# Design review: a nanobody against a Nudix hydrolase domain-containing protein

A phenylalanine in a loop was the landmark of this site, which also took in helical and strand surfaces of the target, a Nudix hydrolase domain-containing protein from Agaricales. The binder was a 122-residue nanobody.

Target sequence: MVIFQPSTHKVVVIYDTRDKYWFFPRGRKDMGESLETTAIREAYEESGYQAEFLPLYIPTQAPAPPSERSRYDLPNTEPFYVTMSSWSPRRGNRRMGGEYLTSWWIGQIPENAVHTKNTGMPDEQTYTSHLCTYEQAMGLVFGSERDVLRYAWAVYVHTLETQERQRRAQARQSQTPADNTEPKAARRATT

Starting nanobody: DVQLVESGGGSVQAGGSLRLSCAASGRTSDIAQPAWFRQAPGKEREFVVAINWAPGYTSYADSVKGRFTISVDNAKDTVYLQMNSLKPEDTAVYYCAAFKIDEDTDELTIYWGLGTQVTVSS

Computed backbone of the complex, before any changes:
């Protein structure tokens, strides 16, 4: 998950103080857990932040719910990016390589978000969380996660611009007189 | 606490080479990740390259991969950027950056240099 704070436009980046590298919250799903539940749980465990999904204004192939009025007006919480990594068998008794398919979500935290320490597994206790600007985070993360961040930022900016356009459209609708019984001549007299 | 001073900027024709230096002074112990950024006129500052301590390798922006090489001399607290096959689009002010984690508080502090001008003429 790539977690933004909309109030500052900063992104949450994890530092492993033991292995001395920077990364975004990610992990394996538990048996019987959805990928969405995994993303939220791993975000909390590794970052100490209780994030929620940021609804995104990006295309998706997921079908609209039967009750939807317009797909065009609805943001979604689908994954925005997918990465694949592979590894070879380790020396010794390991006989099989593997592949990971990682789905990425955009999350958000409020201005007053509470950071909770020691939320991770025993082997995750060396993690520290940092709110960074996009520029800073681009200098910290590496490999495919830098590509993930670049695309996440583009989607995040687009989502915020779309939200602002929606907000202005709603404000314009609120300025339309709600009482249609008011005479037209009376409105002209109030100019 | 940490001061960064860039040098080695200048003017060069396209296809030429330059070597930038960034000398760090002050409390330079435990610098987590040195990096280079650049800013072209009228554009936002962009990432160029960083050394990632774990697993101890470099990360380059796609636009400079294969042309630029970062290196570190820990004995001199100096970071170098070798720039080869320079193009007019590489024209920018180049900034050295250092990311430092306080071991006691786990706070991230980011130090910026003043920048050095690189101009590549066609």
């Amino acid at each position: 998950m790539v977690i933004f704070q909309p109030s500052t436009h900063k992104v949450v980046v994890i530092y492993d103080t033991r292995d001395k590298y920077w990364f975004f919250p990610r992990g394996r799903k538990d048996m019987g857990e959805s990928l969405e539940t995994t993303a939220i749980r791993e975000a909390y465990e590794e970052s100490g932040y209780q994030a929620e999904f940021l609804p995104l204004y990006i295309p998706t192939q997921a079908p609209a719910p039967p009750s939807e009025r317009s797909r065009y007006d609805l943001p979604n919480t689908e994954p925005f990016y997918v990465t694949m990594s592979s590894w070879s068998p380790r020396r010794g008794n390991r006989r099989m390589g593997g592949e990971y398919l990682t789905s990425w979500w955009i999350g958000q935290i409020p201005e007053n978000a509470v950071h909770t320490k020691n939320t991770g597994m025993p082997d995750e206790q060396t993690y520290t969380s940092h709110l960074c600007t996009y520029e800073q985070a681009m200098g910290l993360v590496f490999g495919s996660e830098r590509d993930v961040l670049r695309y996440a930022w583009a989607v995040y900016v687009h989502t915020l611009e779309t939200q602002e356009r929606q907000r202005r459209a709603q404000a314009r609708q609120s300025q339309t007189p709600a009482d249609n019984t008011e005479p037209k001549a009376a409105r002209r007299a109030t100019t | 606490d940490v001061q960064l001073v860039e040098s080695g900027g200048g003017s060069v024709q396209a296809g030429g080479s330059l070597r930038l230096s960034c000398a760090a002074s002050g409390r330079t112990s435990d610098i987590a990740q040195p990096a280079w950024f650049r800013q072209a006129p009228g554009k936002e500052r962009e990432f160029v390259v960083a050394i990632n301590w774990a697993p101890g390798y470099t990360s380059y922006a796609d636009s400079v991969k294969g042309r630029f090489t970062i290196s570190v001399d820990n004995a001199k607290d100096t970071v170098y950027l070798q720039m080869n096959s320079l193009k007019p689009e590489d024209t920018a002010v180049y900034y050295c950056a250092a990311f430092k984690i306080d071991e006691d508080t786990d706070e991230l502090t980011i130090y910026w240099g003043l920048g050095t001008q690189v101009t590549v003429s066609s």

Structures were computed, and every change in binding was a structure prediction model's assessment of the interface, not a measurement. Numbering is sequential along each chain and follows no antibody scheme.

Initially, the binder's CDR2 loop lay against that phenylalanine, target Phe142, while CDR1 hydrogen-bonded to the nearby backbone. CDR3 stretched from target Tyr15, Trp22 and His130 to Gln136 and Leu140, and framework residues met target Glu135, Met138, Gly139 and Arg146.

## Trial 1: Ser59 to Ala, Asp106 to His, Leu108 to Gly

Predicted affinity went sharply down with these substitutions, and the variant could not be placed reliably. In CDR2, Ser59 had hydrogen-bonded to target Arg146. In CDR3, Asp106 had touched target Thr128, and Leu108 had covered target Trp22 and His130. Removing the hydroxyl or the leucine side chain was plausibly costly, but the effects could not be separated. The starting design stayed.

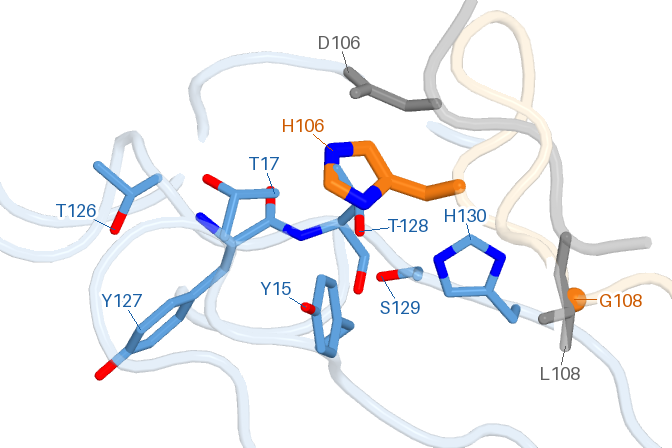
Asp106 to His and Leu108 to Gly, overlaid on the earlier pose near target Tyr15, Thr128 and His130, with old side chains gray, new ones orange and target residues blue. In every panel, a dashed line is a polar contact in that particular model; some don't hold up in repeat predictions, and the text doesn't count them.

## Trial 2: Ile110 to Val

This variant's modelled affinity increased relative to the start, making it the best design so far. Both side chains at this CDR3 position rested against target Gln136. Valine, one carbon smaller, may have fitted more comfortably, though the contacts showed no difference.

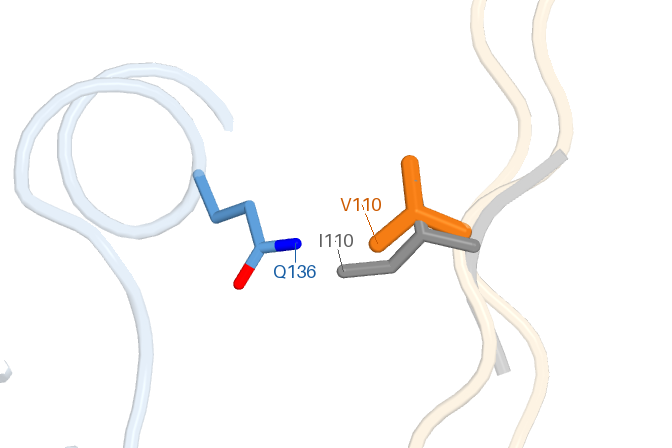
Ile110 to Val beside target Gln136.

## Trial 3: Phe99 to Tyr

Expected affinity for the target was reduced after this substitution, which was set aside. In CDR3, Phe99 had lain against target Gln136, Gly139 and Leu140. Tyrosine kept that packing and added a hydrogen bond to the Gln136 backbone, so the contacts did not explain the decline.

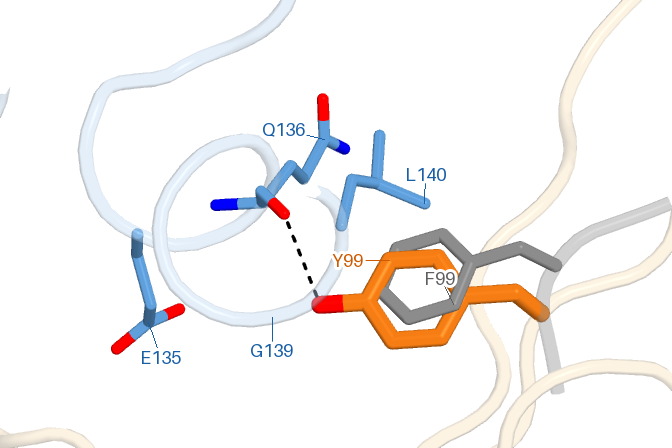
Phe99 to Tyr among target Glu135, Gln136, Gly139 and Leu140.

## Trial 4: Asn52 to Leu, Ala54 to Tyr, Ile101 to Leu

In silico, affinity declined relative to the best design so far, and nothing was kept. In CDR2, Leu52 met target Tyr21 and Phe142 but lacked asparagine's hydrogen bond to the target Lys20 backbone. Tyr54 found no stable partner where alanine had grazed target Asp19 and Lys20. In CDR3, Leu101 retained target Tyr15 but lost Trp22 and His130, and binder Leu108 also left His130. A new contact between binder Ala50 and target Phe142 apparently did not compensate.

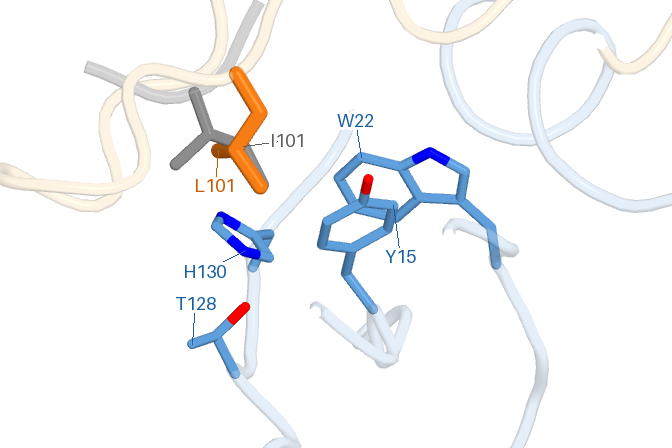
Ile101 to Leu near target Tyr15, Trp22 and His130.

## Trial 5: Trp53 to Leu, Pro55 to Arg, Phe99 to Tyr

Predicted affinity went up, and all three substitutions were carried forward. In CDR2, Arg55 hydrogen-bonded to the backbone of target Asp19, which proline had only brushed, while position 53 made no lasting contact before or after. Tyr99 again bonded to the target Gln136 backbone. Binder Ala50 gained packing against target Phe142, while binder Gln33 and Phe37 lost theirs against Leu140 and Gly139, respectively. Since Tyr99 alone had hurt, the CDR2 pair probably supplied the benefit, perhaps because arginine can donate hydrogen bonds and proline cannot.

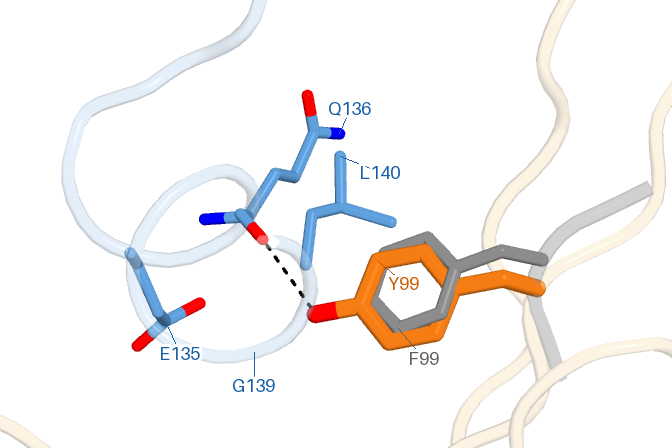
Phe99 to Tyr beside target Gln136, Gly139 and Leu140.

## Trial 6: Asn52 to Ser, Tyr57 to His, Ser59 to Asp

This variant roughly matched the best design so far in computed affinity and was not adopted. All three CDR2 positions stayed against target Phe142. Asp59 formed a salt bridge with target Arg146 in place of serine's hydrogen bond and also bonded to the Gly143 backbone. The shorter Ser52 lost the bond to the target Lys20 backbone, so gains and losses may have cancelled.

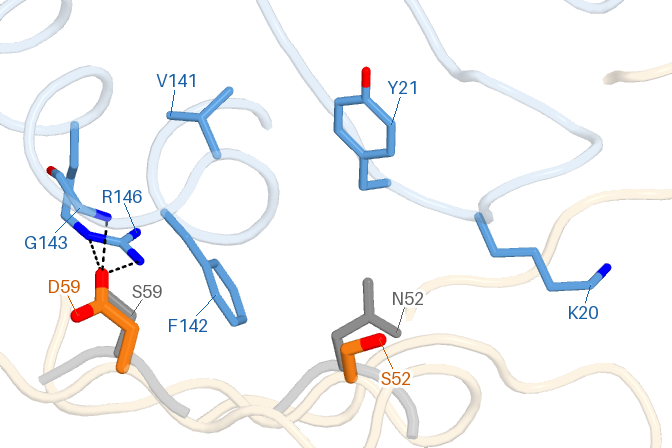
Ser59 to Asp and Asn52 to Ser around target Lys20, Phe142, Gly143 and Arg146.

## Trial 7: Pro34 to Val, Tyr57 to Ser, Asp106 to Leu

Predicted affinity for the target improved after these substitutions, and all were kept. Position 34 in CDR1 had no consistent target contact either way, Ser57 still touched target Phe142, and binder Phe37 regained target Gly139. Leu106 stayed against target Thr128, although its backbone no longer bonded to His130. Leucine may have been easier to bury than a charged aspartate, or removing proline may have relaxed CDR1; the contacts did not settle the cause.

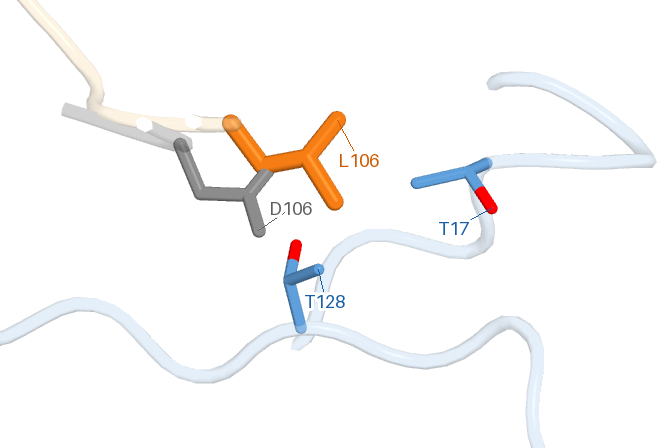
Asp106 to Leu beside target Thr17 and Thr128.

## Trial 8: Ala32 to Tyr, Leu108 to Gln, Val110 to Ile

In silico, affinity fell far below that of the best design so far; the variant had no dependable pose and was dropped. Ala32 in CDR1 had only skimmed target Tyr15, and tyrosine added considerable bulk. Glutamine put a polar amide where Leu108 had met the rings of target Trp22 and His130. Ile110 reversed an earlier gain but had been compatible with docking, making the other two likelier causes.

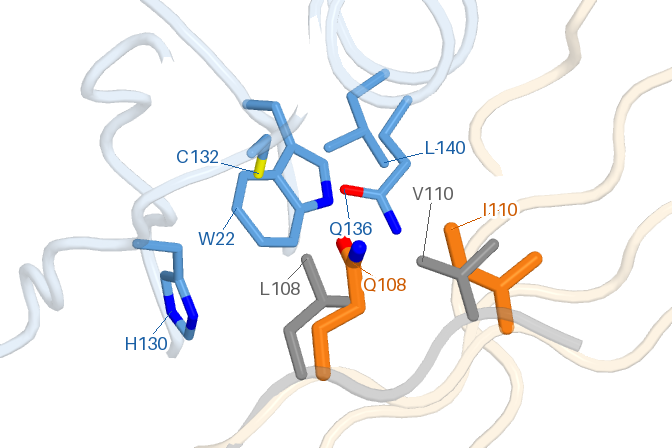
Leu108 to Gln and Val110 to Ile near target Trp22, His130 and Gln136.

## Trial 9: Ser57 to Gly

Modelled affinity stayed about flat, and Ser57 was retained. Glycine kept only a glancing contact with target Phe142, while binder Arg55 exchanged its bond to target Asp19 for packing against Tyr21. The side chain at position 57 therefore seemed to contribute little.

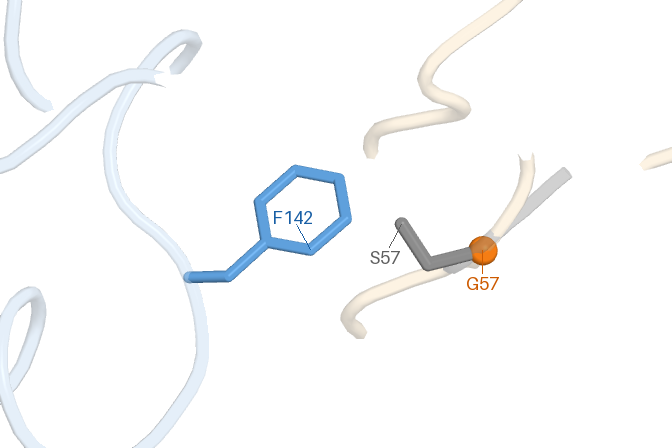
Ser57 to Gly beside target Phe142.

## Trial 10: Gln33 to Lys, Ala54 to Trp, Tyr99 to Gln

This variant's expected affinity decreased greatly, its placement was uncertain, and it was discarded. In CDR1, Gln33 had hydrogen-bonded to the backbone of target Gly139 and Leu140, an arrangement lysine might not reproduce. Tryptophan may have crowded target Lys20, where Ala54 had sat, and Gln99 removed the ring lying over the target helix. Any of these could have contributed.

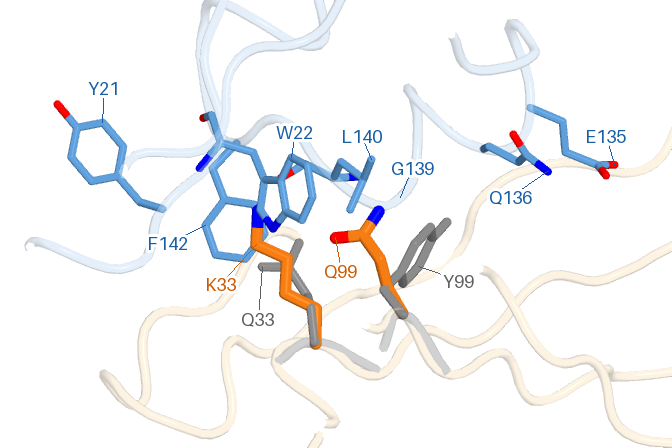
Gln33 to Lys and Tyr99 to Gln, overlaid on the earlier pose near target Gln136, Gly139, Leu140 and Phe142.

## Trial 11: Tyr99 to Phe

Computed affinity for the target was essentially unchanged after this reversal, so Tyr99 stayed. Phenylalanine lost the hydrogen bond but still covered target Gln136, Gly139 and Leu140. Together with trial 3, this suggested that the hydroxyl brought no net benefit, perhaps because its bond at best repaid the cost of leaving water.

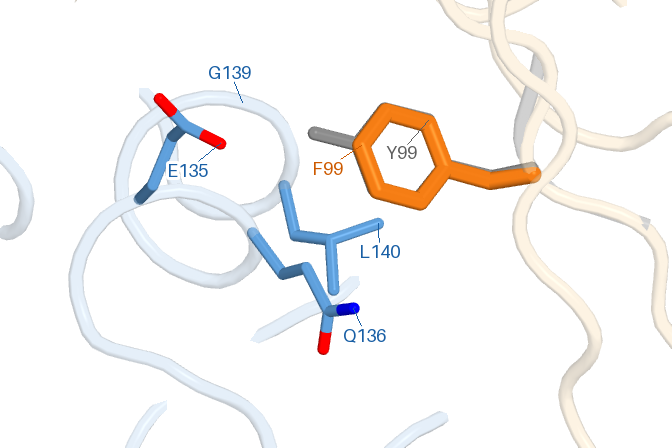
Tyr99 to Phe against target Gln136, Gly139 and Leu140.

## Trial 12: Ala35 to Glu, Ala50 to Gly, Tyr99 to Asp

In silico, affinity declined steeply, with no credible docking, and the best design so far stood. Ala35 in CDR1 had lightly touched target Gly139, and Ala50 in CDR2 had met target Phe142. Glycine removed that methyl group, while Glu35 and Asp99 would have brought negative charges to a largely uncharged patch near target Glu135, probably a poor exchange for an aromatic ring.

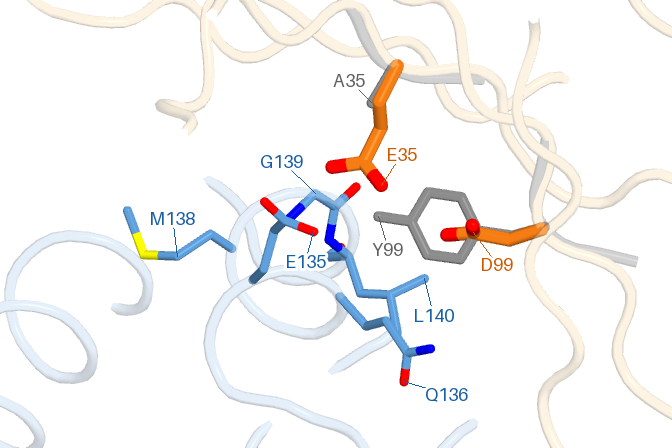
Tyr99 to Asp and Ala35 to Glu, overlaid on the earlier pose near target Glu135, Gln136, Gly139 and Leu140.

## Trial 13: Gln33 to Trp, Ser59 to Ile, Leu106 to Thr

Predicted affinity went far down, no trustworthy complex emerged, and the variant was set aside. Gln33 had bonded to the backbone of target Gly139 and Leu140, and Ser59 to target Gly143 and Arg146. Larger hydrophobic replacements may have broken those bonds and crowded Phe142, which both had touched. Thr106 also shortened the side chain facing target Thr128.

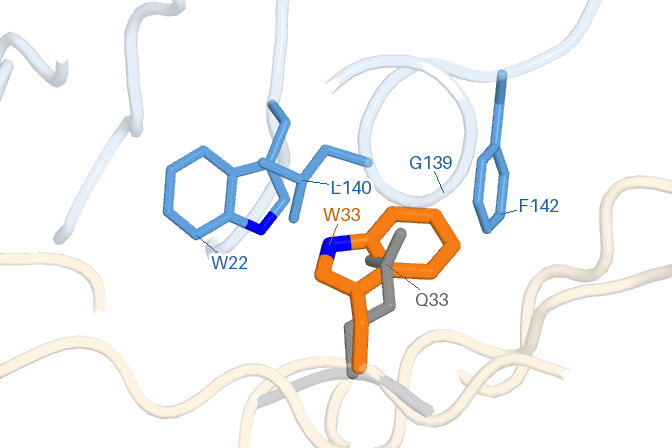
Gln33 to Trp, overlaid on the earlier pose near target Trp22, Gly139, Leu140 and Phe142.

## Trial 14: Lys100 to Asp, Ile101 to Leu, Leu106 to Lys

This variant's modelled affinity was about level with the best design so far, which was retained. Position 100 in CDR3 had no regular target partner with either charge. Leu101 preserved isoleucine's contacts with target Tyr15 and Trp22, and Lys106 still met target Thr128, possibly through its aliphatic stem.

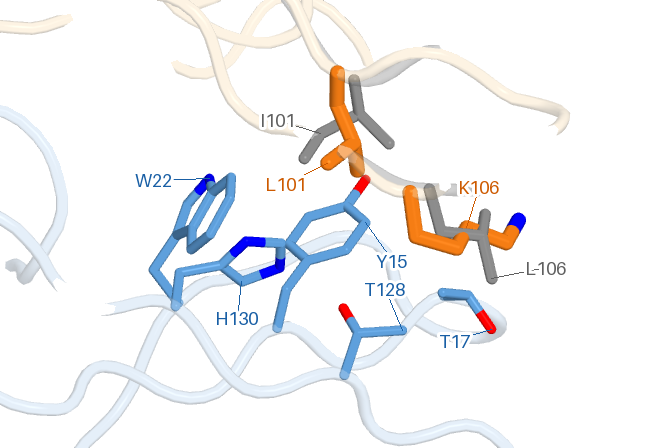
Ile101 to Leu and Leu106 to Lys near target Tyr15, Trp22 and Thr128.

## Trial 15: Ile101 to Leu, Asp104 to Ile, Leu106 to Lys

Expected affinity for the target was much the same after these substitutions, and none was kept. Position 104 in CDR3 remained without a stable contact, and Lys106 again met target Thr128. Leu101 held target Tyr15 but lost Trp22, suggesting some latitude in how this position packed.

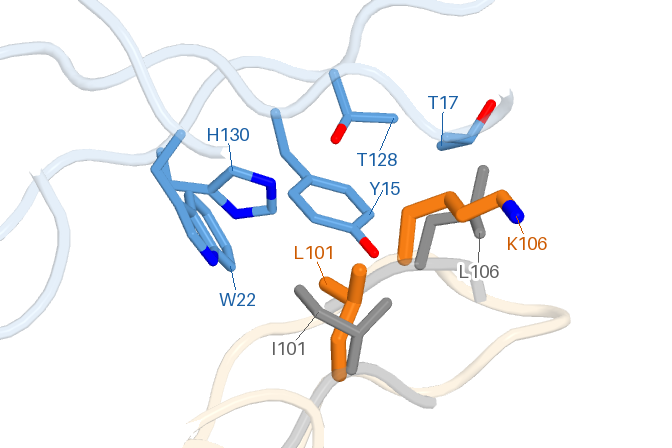
Ile101 to Leu and Leu106 to Lys beside target Tyr15, Thr17, Trp22, Thr128 and His130.

## Trial 16: Tyr99 to Arg, Ile101 to Lys, Leu108 to Ser

In silico, affinity dropped far below that of the best design so far, leaving the binding mode unresolved, and the variant was rejected. Tyr99 had covered the target helix, while Ile101 and Leu108 had together covered target Tyr15, Trp22 and His130. Two positive charges and a small polar residue probably dismantled this hydrophobic face of CDR3.

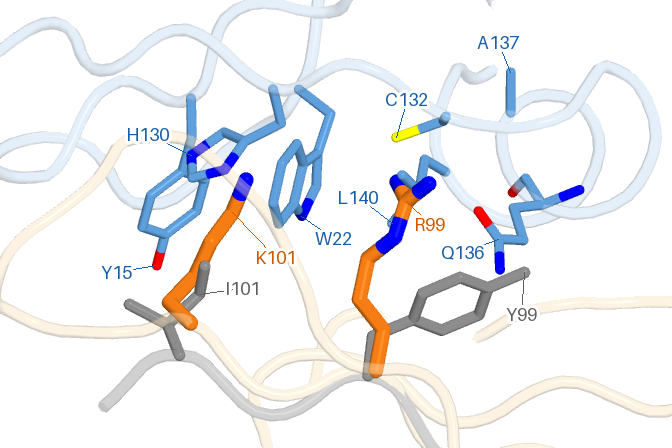
Tyr99 to Arg and Ile101 to Lys, overlaid on the earlier pose near target Tyr15, Trp22, Gln136 and Leu140.

## The resulting design and the target's preferences

The best design overall came from trial 7, with a confidently modelled interface and far better predicted binding than the start. Its new residues were Val34, Leu53, Arg55, Ser57, Tyr99, Leu106 and Val110.

Final nanobody: DVQLVESGGGSVQAGGSLRLSCAASGRTSDIAQVAWFRQAPGKEREFVVAINLARGSTSYADSVKGRFTISVDNAKDTVYLQMNSLKPEDTAVYYCAAYKIDEDTLELTVYWGLGTQVTVSS

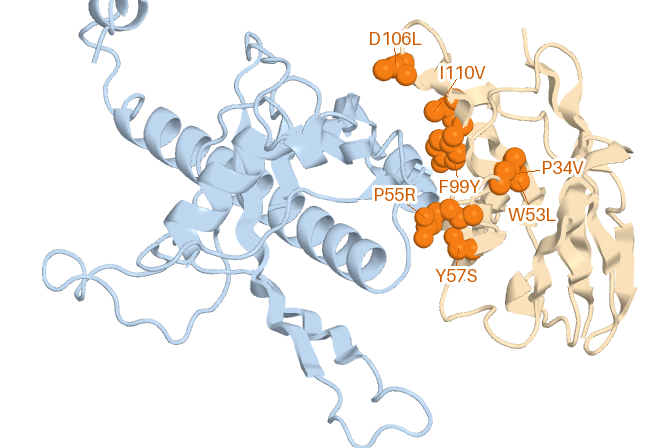
The whole final complex, with the target pale blue, the binder pale orange and side chains that differ from the start as orange spheres.

The predictions favored a hydrophobic CDR3 face: phenylalanine or tyrosine at 99 over target Gln136, Gly139 and Leu140, isoleucine or leucine at 101 against Tyr15, and leucine at 108 against Trp22 and His130. Valine at binder position 110 was the only gain isolated by a single substitution.

Around target Phe142 and Lys20, they favored hydrogen-bonding side chains on the binder (Gln33, Asn52, Arg55, and serine or aspartate at 59), with alanines at 50 and 54. Binder positions 57, 100, 104 and 106 appeared tolerant. Framework Phe37, Arg45, Phe47 and Trp112 held the target's helical surface, including a salt bridge from Arg45 to target Glu135, but were never varied.

Every large predicted loss involved several substitutions, so individual blame remained an inference. With that caveat, the predictions argued against small or polar residues at binder position 108, against trading the ring at 99 for an amide or a charge, and against lysine or tryptophan in place of Gln33.